Reshaping an antibody against a DUF2019 domain-containing protein

The target is a DUF2019 domain-containing protein from unclassified Rudaea: MNDEELVKRYVDAARQHGKAMTRPIDSDRANQMSDIIFEILKVMRQRPDRERTLLEPLLDNKDASVRCWAATHFLSLDESRAVAVLEFISRMKGVIGFTAEMVLQEWRIGRLALL

The starting antibody Fv, with heavy and light chains each numbered sequentially: VH: EVQLQQSGAELVKPGASVKLSCTASGFPIPTLGAHWVKQRPEQGLEWIGRIFRLFYLTKYDPKFQGKATITADTSSNTAYLQLSSLTSEDTAVYYCARIVPDGYWGQGTTLTVSS VL: DIVLTQSQKFMSTSVGDRVSVTCKASQNIDSYLAWYQQKPGQSPKALIYSASTRFSGVPDRFTGSGSGTDFTLTISNVQSEDLAEYFCQQAYSLPFTFGGGTKLEIK

A model of the two together, with the target as the first chain:
């Protein structure tokens, strides 16, 4: 799977996750999308610098769910930049803001179990 | 309104296992997480662990490793605490909670382990 | 593990008084400390987080102060319904830990 396909699938899954977390919440779909996002991340991590190159542009994506997922995975690559994105999202209303806040807590306390 | 409804009291024999439940309304447990806390009169409050399923993060106090298993069911918005190889030391009130940032607690479940 | 010590196991006071419940951490926990109230027969109720921030709906007579290792919950103008046990809890690192509690009696 080439880089463009990886990014497209990552973005699509992150957007679907965000939609599934909008009322009425579809927990099964949200968890399915979470699984897909982590599988794509595993592929990105197989090559040096591929993860950083593919995730970095997503920190500026128009979709808040895409930014939240990308920033979460970017925490181990550039903590200060990822935290800034997550902090901005955490001020948003609804589940997305609460999700970003919980990610920040899990990072501070346990470094998200080192992703 | 956010509410955490816990399962009813349990009376079980030593050596058995038990599975306690906590169902949320107004709050998606699988995504936003849940904590379990044990309370005994002379030992106070002990944090058992938490589940933050969005990122497959389940964390335990080392004292409860092998004793406790925390899971969540997305379709029923329910978190579970399973306790194995029960002894009299497991007799306690067990709370599910969202400790930080919201501080909501369930009503508690009394577990009595007696021969 | 971070140990939280509430040196006062019991306190007795009267309606209208001012009381302070103390909590000492075994290491610096910045301001990651919460306070809970547990009335007889009830589950804990959150009062304070981040050392000094009240949860929504908590009366102004409950104030939290301190940082680092020394923390205080102050209850001013004590009311009869404040009869409870008060616990501190750190959210600095895992495992989360609680203080041993302070039982407040109202004369």
């Amino acid at each position: 799977m080439n880089d463009e396909e990886l990014v497209k699938r990552y973005v699509d899954a992150a957007r679907q996750h965000g939609k599934a977390m909008t009322r009425p919440i579809d927990s099964d779909r949200a968890n399915q999308m979470s699984d897909i996002i982590f599988e794509i991340l595993k592929v990105m991590r197989q090559r040096p610098d591929r993860e950083r190159t593919l995730l970095e542009p997503l920190l500026d994506n128009k979709d808040a769910s895409v930014r939240c997922w990308a920033a979460t995975h970017f925490l181990s690559l550039d903590e200060s930049r990822a935290v800034a994105v997550l902090e901005f999202i955490s001020r948003m209303k609804g589940v997305i803001g609460f999700t970003a806040e919980m990610v920040l807590q899990e990072w501070r306390i346990g470094r998200l179990a080192l992703l | 309104e956010v509410q955490l409804q816990q399962s009813g009291a349990e009376l079980v024999k030593p050596g058995a296992s038990v599975k306690l439940s906590c169902t949320a309304s107004g709050f998606p447990i699988p995504t936003l997480g849940a904590h379990w806390v044990k309370q005994r009169p002379e030992q106070g409050l002990e944090w058992i662990g938490r589940i933050f399923r969005l990122f497959y993060l389940t964390k335990y106090d080392p004292k409860f490793q092998g004793k406790a298993t925390i899971t969540a069911d997305t379709s029923s918005n329910t978190a579970y605490l399973q306790l194995s190889s029960l002894t009299s030391e497991d007799t306690a009130v067990y709370y599910c909670a969202r400790i930080v940032p919201d501080g909501y607690w369930g009503q508690g479940t009394t577990l009595t382990v007696s021969s | 593990d971070i140990v939280l010590t509430q040196s006062q196991k019991f306190m007795s006071t009267s309606v209208g008084d001012r009381v302070s419940v103390t909590c000492k951490a075994s290491q610096n926990i910045d301001s990651y400390l919460a306070w809970y109230q547990q009335k007889p027969g009830q589950s804990p109720k959150a009062l304070i987080y981040s050392a000094s921030t009240r949860f929504s709906g908590v009366p102004d007579r409950f104030t939290g102060s301190g940082s680092g290792t020394d923390f205080t919950l102050t209850i001013s103008n004590v009311q009869s319904e404040d009869l409870a046990e008060y616990f501190c809890q750190q959210a600095y690192s895992l495992p989360f830990t609680f203080g041993g509690g302070t039982k407040l009696e109202i004369k």

Every structure and binding effect described here is a computed prediction, and none is measured.

Q: What does heavy p.Pro28Ala + heavy p.Pro101Gly do to the starting design, our first parent?

A: The mutant ranks about level with it, so the parent stays. Removing prolines should loosen CDR-H1 and CDR-H3, but the model cannot place either antibody reliably on the target, leaving no contacts to compare.

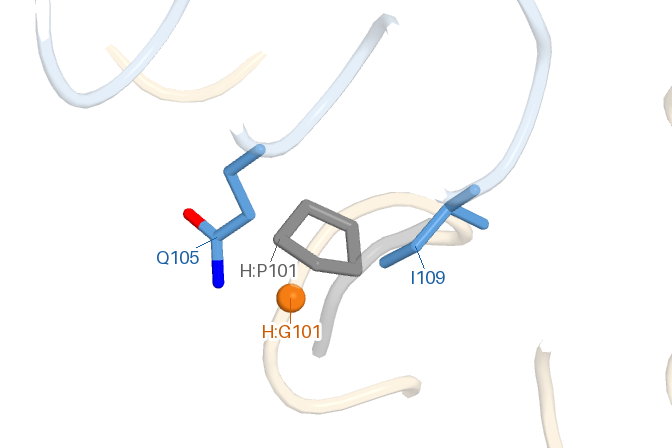
Heavy p.Pro101Gly near target Gln105 and Ile109, with the old side chain in gray, the new in orange and target residues in blue. These views use one predicted model apiece and draw its polar contacts as dashes; some don't hold up in repeat predictions, and the text doesn't count them.

Q: What about light p.Leu94Tyr, in CDR-L3?

A: Predicted affinity is essentially unchanged, and the swap is not kept. Tyrosine offers a ring and a hydroxyl, but the binding position remains too uncertain to assign them partners.

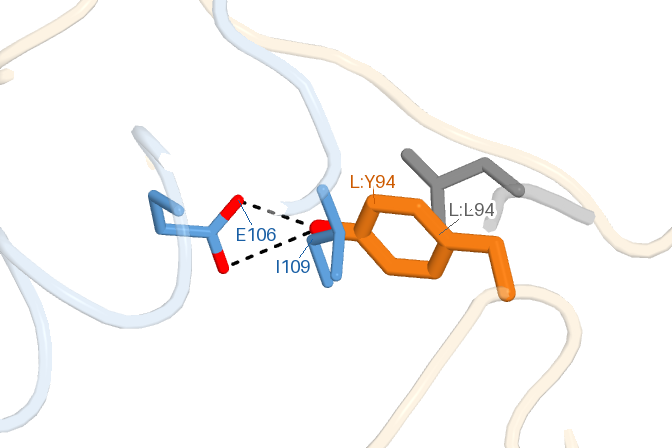
Light p.Leu94Tyr with target Glu106 and Ile109.

Q: How does heavy p.Pro101Asp + light p.Ser93Arg fare?

A: It ranks lower and is dropped. CDR-H3 gains a negative charge and CDR-L3 a positive one, but without a dependable pose, contacts cannot explain the decline.

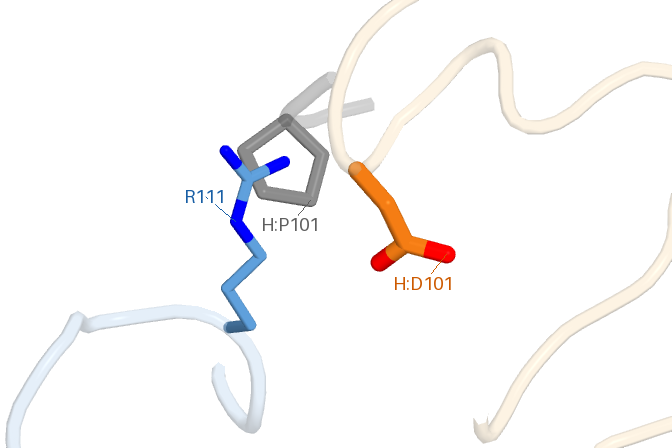
Heavy p.Pro101Asp near target Arg111.

Q: And light p.Tyr32Asp?

A: This swap is expected to reduce affinity, so the parent stands. A small acid replaces a broad aromatic ring in CDR-L1, though again there are no trustworthy contacts to say why that matters.

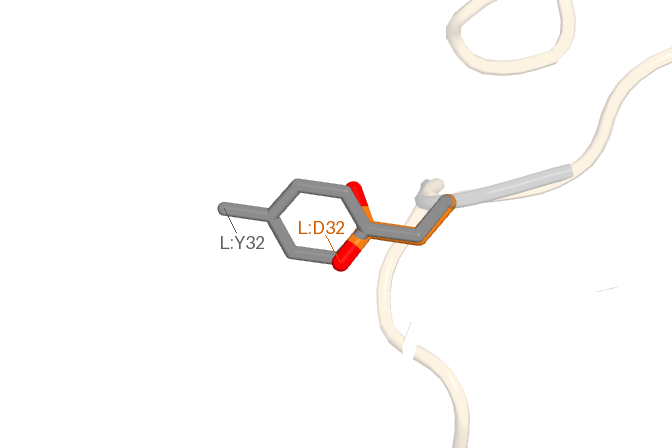
Light p.Tyr32Asp, with no target residue close enough to draw.

Q: What comes of heavy p.Pro30Ile + heavy p.Gly33Pro + heavy p.Phe55Leu + light p.Tyr92Asn?

A: The mutant ranks higher and becomes the parent. A credible pose now appears. In CDR-H1, heavy Ile30 rests against target Ser34, and heavy Pro33 against target Met102 and Glu106. Heavy Leu55 in CDR-H2 grazes target Thr72 and Glu106, while light Asn92 in CDR-L3 makes a backbone hydrogen bond with target Arg108. Proline may help by stiffening a loop that held a flexible glycine, but no single swap can take the credit.

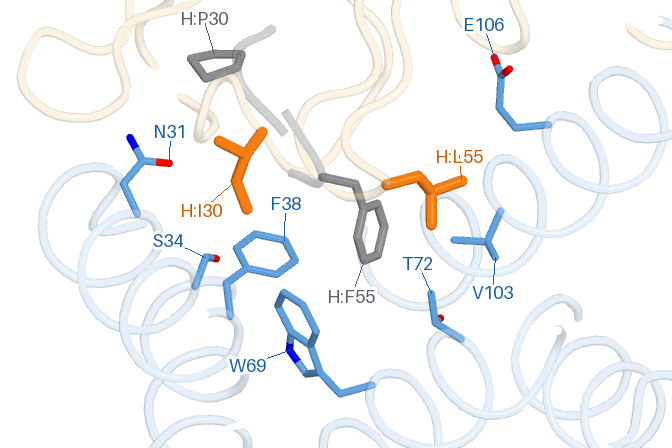
Heavy p.Phe55Leu and heavy p.Pro30Ile among target Ser34, Phe38, Trp69, Thr72 and Glu106.

Q: Where does heavy p.Arg53Trp + light p.Tyr32Leu + light p.Leu94Lys + light p.Phe96Met lead?

A: By the model, it is far less likely to bind, and it is discarded. In the parent, heavy Arg53 forms a salt bridge with target Asp35, light Tyr32 lies against target Arg108, and light Leu94 and Phe96 cover target Ile109. The mutant has no reliable pose. It removes a charge partner and two rings and puts lysine beside a hydrophobic residue, any of which could contribute.

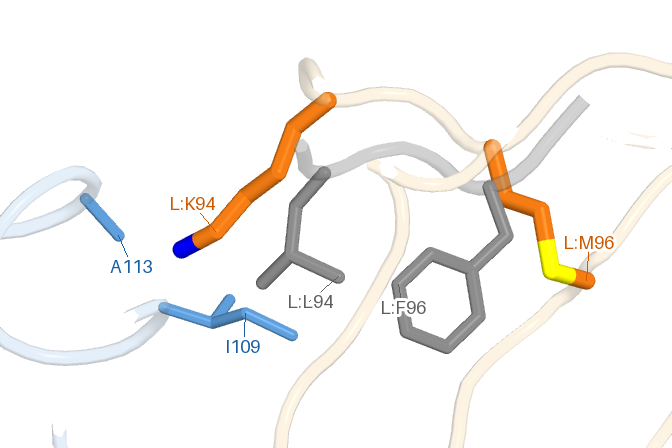
Light p.Leu94Lys and light p.Phe96Met overlaid on the parent's pose, near target Ile109 and Ala113.

Q: How about heavy p.Phe27Tyr + heavy p.Leu54Val + light p.Asn92Asp + light p.Leu94Ile?

A: It ranks below the parent and is set aside. The parent's heavy Phe27 and light Asn92 make backbone hydrogen bonds with target Ser27 and Arg108, respectively. Heavy Leu54 meets target Trp69, and light Leu94 meets target Ile109. After these modest changes the pose becomes uncertain. Valine and isoleucine branch closer to the backbone than leucine and may fit differently, but the cause is not isolated.

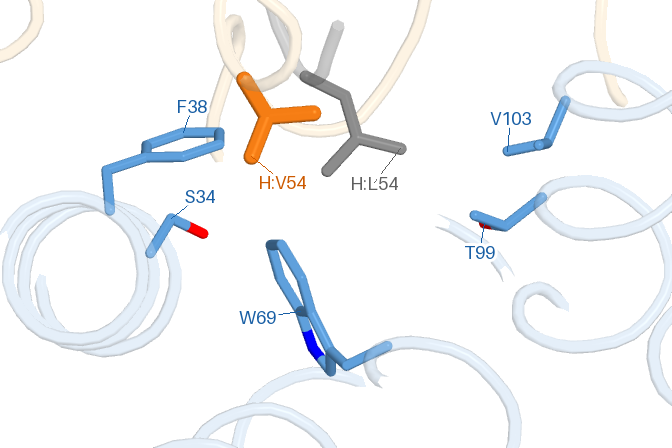
Heavy p.Leu54Val overlaid on the parent's pose, near target Phe38, Trp69 and Val103.

Q: What happens with heavy p.Leu32Arg + heavy p.Pro33His + heavy p.Lys59Arg + light p.Leu94Tyr?

A: Predicted affinity falls, and the parent is retained. Heavy Leu32 and Pro33 had covered target Phe98, Met102 and Glu106, light Leu94 had touched target Ile109, and heavy Lys59 had no consistent partner. The mutant cannot be placed with confidence. Bulky polar side chains plausibly suit the greasy Phe98 and Met102 surface poorly, although the other swaps could also matter.

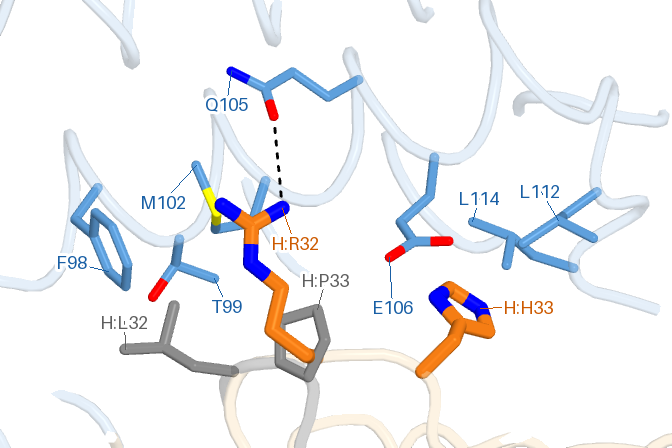
Heavy p.Leu32Arg and heavy p.Pro33His near target Phe98, Met102 and Glu106.

Q: What is the effect of heavy p.Arg50Leu alone?

A: The model finds binding less likely, so arginine stays. This CDR-H2 residue forms a salt bridge with target Glu106, which leucine cannot do, and the pose loses its definition. That suggests the charge pair helps anchor the antibody.

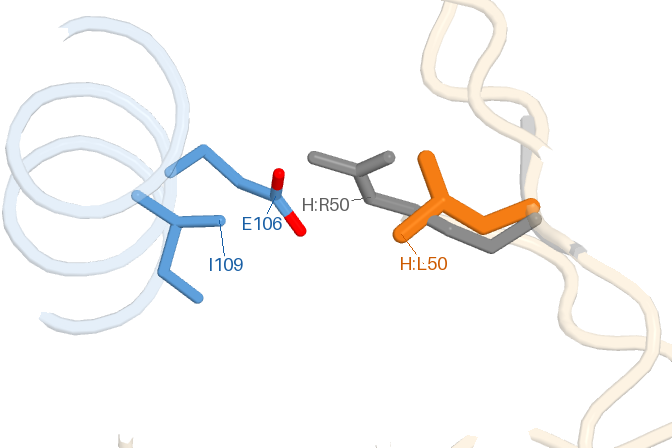
Heavy p.Arg50Leu overlaid on the parent's pose, with target Glu106 and Ile109.

Q: What does light p.Leu94Tyr do in the current parent?

A: It is expected to enhance affinity and is carried forward. Leucine contacted target Ile109. Tyrosine keeps that contact, leans against target Glu106 and hydrogen-bonds to it, a good match for a spot with neighboring hydrophobic and acidic residues. Elsewhere, heavy Leu55 and Leu57 reach target Leu114 and Ala113, and light Tyr32 gains a hydrogen bond to target Arg108. The same swap made no real difference in the starting design, so its value probably depends on the rest of the interface being in place.

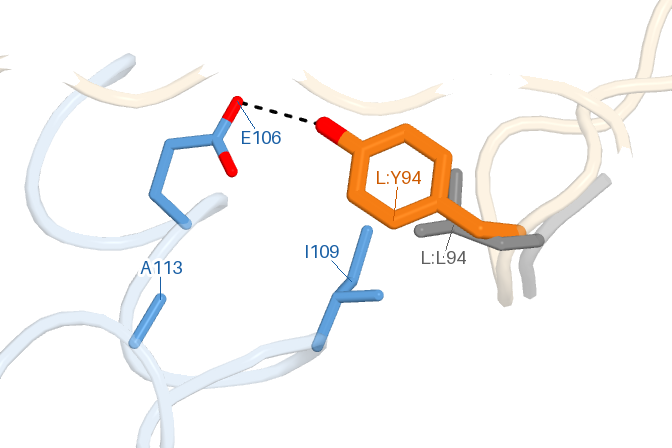
Light p.Leu94Tyr with target Glu106, Ile109 and Ala113.

Q: How does heavy p.Thr31Ile + heavy p.Tyr56Arg compare?

A: This mutant ranks far higher and takes over as parent. Heavy Thr31 touched target Met21, whereas isoleucine nestles against target Val95, Phe98 and Thr99, a largely nonpolar patch. Heavy Tyr56 hydrogen-bonded to target Asp35. Arginine turns that into a salt bridge, adds a hydrogen bond to target Ser34 and preserves the contact with target Phe38.

The pose also shifts: heavy Phe27 trades its backbone bond with target Ser27 for contact with target Phe98, and heavy Ile30 picks up target Met21. Both swaps look chemically apt, but their shares cannot be separated.

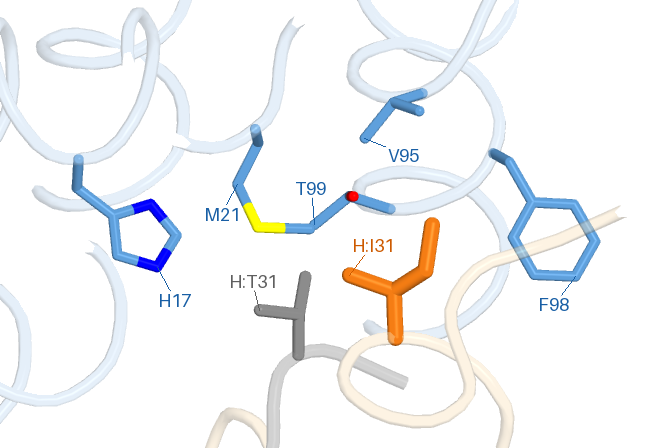
Heavy p.Thr31Ile among target Met21, Val95, Phe98 and Thr99.

Q: And heavy p.Leu32Val + light p.Phe55Gln?

A: Predicted affinity rises, and both swaps enter the parent. Heavy Leu32 touched target Phe98, while the smaller valine touches both Phe98 and Met102, perhaps by sitting more snugly. Heavy Phe52 gains target Leu112, although nearby CDR-H1 residues shed some contacts. Light position 55, in CDR-L2, has no lasting hold on the target before or after, so contacts do not reveal its contribution.

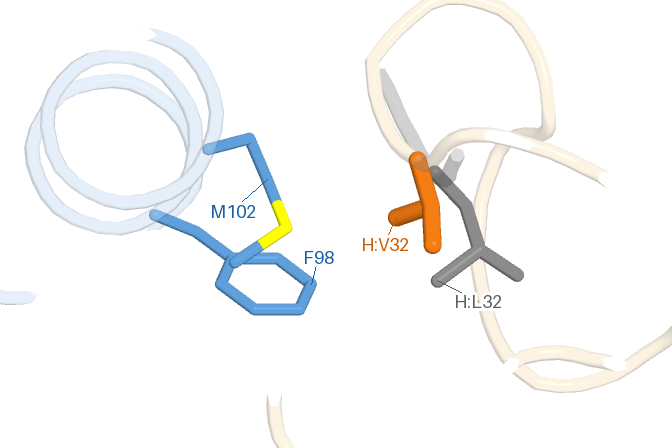
Heavy p.Leu32Val with target Phe98 and Met102.

Q: What follows from heavy p.Pro33Met + heavy p.Leu54Ile?

A: The pair ranks lower and is not kept. Heavy Met33 meets target Glu106 as proline did, and heavy Ile54 retains target Trp69 while adding His17. However, heavy Ile30, Ile31 and Phe52 lose target Ser27, Thr99 and Leu112, respectively. Giving up proline's rigidity or changing the branching at position 54 may disturb the neighbors.

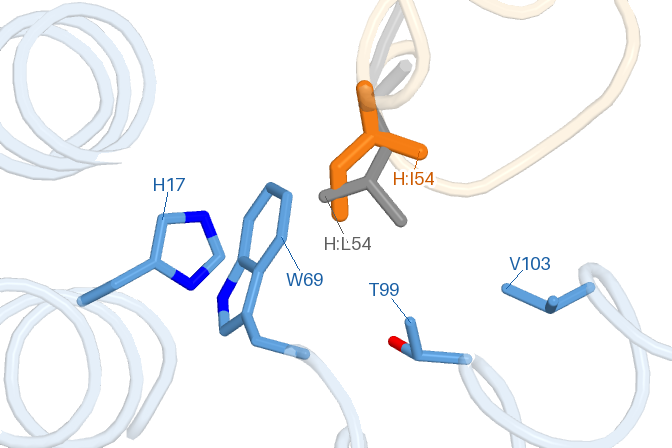
Heavy p.Leu54Ile near target His17, Trp69, Thr99 and Val103.

Q: What does the model make of heavy p.Pro28Leu + heavy p.Arg98Ile?

A: It expects reduced affinity, leaving the parent in place. Heavy Leu28 contacts target Ile25 just as proline did, and heavy Ile98 in CDR-H3 loses arginine's faint touch on target Phe98. Heavy Arg53 and Arg56 gain hydrogen bonds to target Asn31, but the same neighboring contacts with target Ser27, Thr99 and Leu112 disappear. The original residues may matter mainly for loop shape.

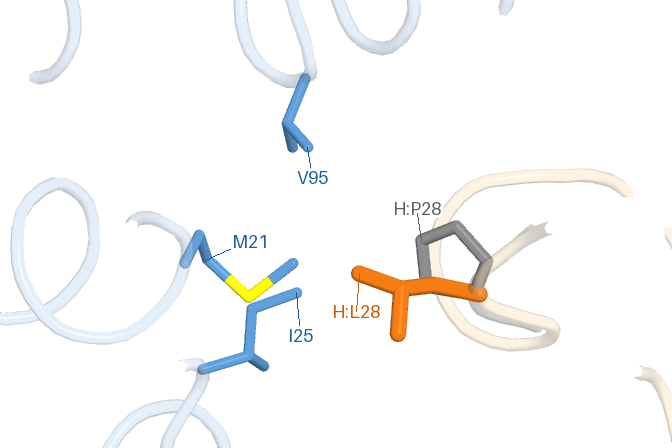
Heavy p.Pro28Leu near target Met21, Ile25 and Val95.

Q: How does CDR-H2 respond to heavy p.Phe52Trp + heavy p.Leu57Phe?

A: The mutant ranks far lower and is discarded. Heavy Trp52 keeps phenylalanine's contacts with target Met102, Val103 and Glu106 but loses Leu112. Heavy Phe57 meets target Ala113 and Leu114 instead of leucine's partners, Leu112 and Leu115. Heavy Leu54 also leaves target Trp69. Despite a salt bridge gained between heavy Arg53 and target Asp35, the added bulk seems to unseat the loop.

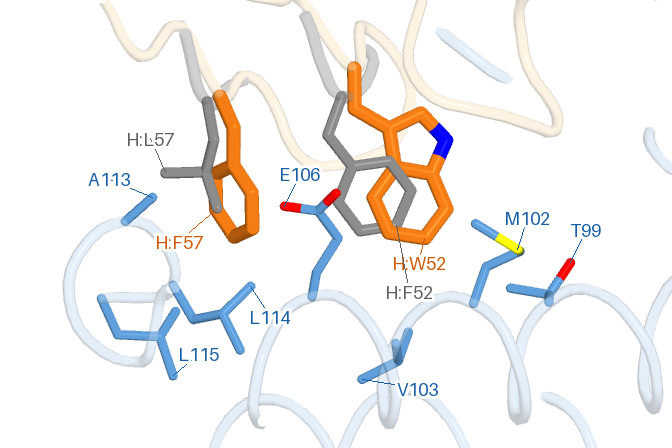
Heavy p.Phe52Trp and heavy p.Leu57Phe near target Met102, Val103, Glu106, Ala113, Leu114 and Leu115.

Q: What about heavy p.Leu57Gly?

A: Binding becomes much less likely by the model, so leucine stays. Glycine has no side chain to reach target Leu112 and Leu115. Heavy Phe52 loses target Leu112 as well, and heavy Leu55 loses target Phe38. Leucine appears to support a whole hydrophobic cluster, though glycine's flexibility may add to the cost.

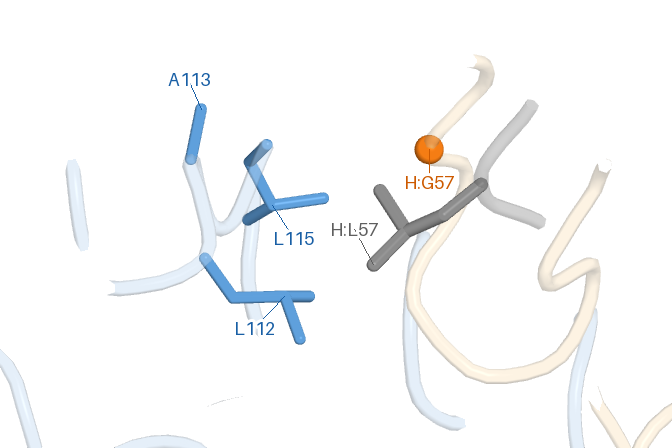
Heavy p.Leu57Gly with target Leu112, Ala113 and Leu115.

The best design overall is the last parent, which ranks far higher than the start and has a confidently modelled interface. It carries heavy p.Pro30Ile + p.Thr31Ile + p.Leu32Val + p.Gly33Pro + p.Phe55Leu + p.Tyr56Arg and light p.Phe55Gln + p.Tyr92Asn + p.Leu94Tyr.

Its sequence is: VH: EVQLQQSGAELVKPGASVKLSCTASGFPIIIVPAHWVKQRPEQGLEWIGRIFRLLRLTKYDPKFQGKATITADTSSNTAYLQLSSLTSEDTAVYYCARIVPDGYWGQGTTLTVSS VL: DIVLTQSQKFMSTSVGDRVSVTCKASQNIDSYLAWYQQKPGQSPKALIYSASTRQSGVPDRFTGSGSGTDFTLTISNVQSEDLAEYFCQQANSYPFTFGGGTKLEIK

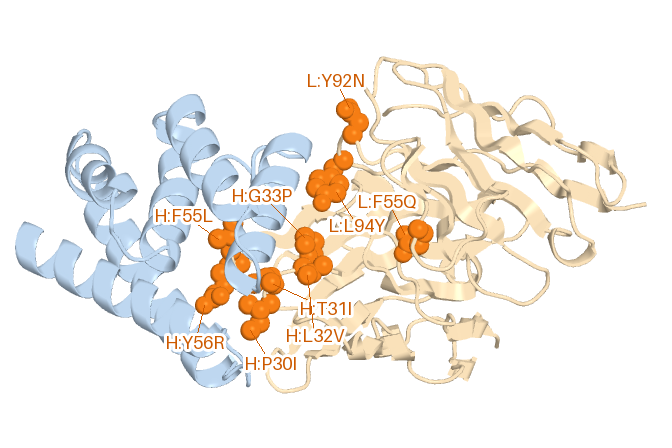
The final complex, with the target in pale blue, the antibody in pale orange and side chains that differ from the start as orange spheres.

For this target, the predictions favor closely fitted hydrophobic side chains with charge partners alongside. In CDR-H1, that means compact nonpolar residues at heavy 30 to 32, facing target Met21, Phe98, Thr99 and Met102, with prolines at heavy 28 and 33. In CDR-H2, heavy Phe52 and leucines at 54, 55 and 57 cover target Phe38, Trp69, Val103, Leu112 and Leu115. Arginines at heavy 50 and 56 pair with target Glu106 and Asp35. On the light chain, the favored residues are aromatic: Tyr32 against target Arg108, and Tyr94 and Phe96 around target Ile109, with Tyr94 also bonding to Glu106.

The clearest things to avoid, by the model, are removing the charge at heavy 50 and stripping the side chain from heavy 57. Combined swaps also caution against enlarging heavy 52 and 57 together, putting bulky polar residues at heavy 32 and 33, and replacing the light chain's contacting rings.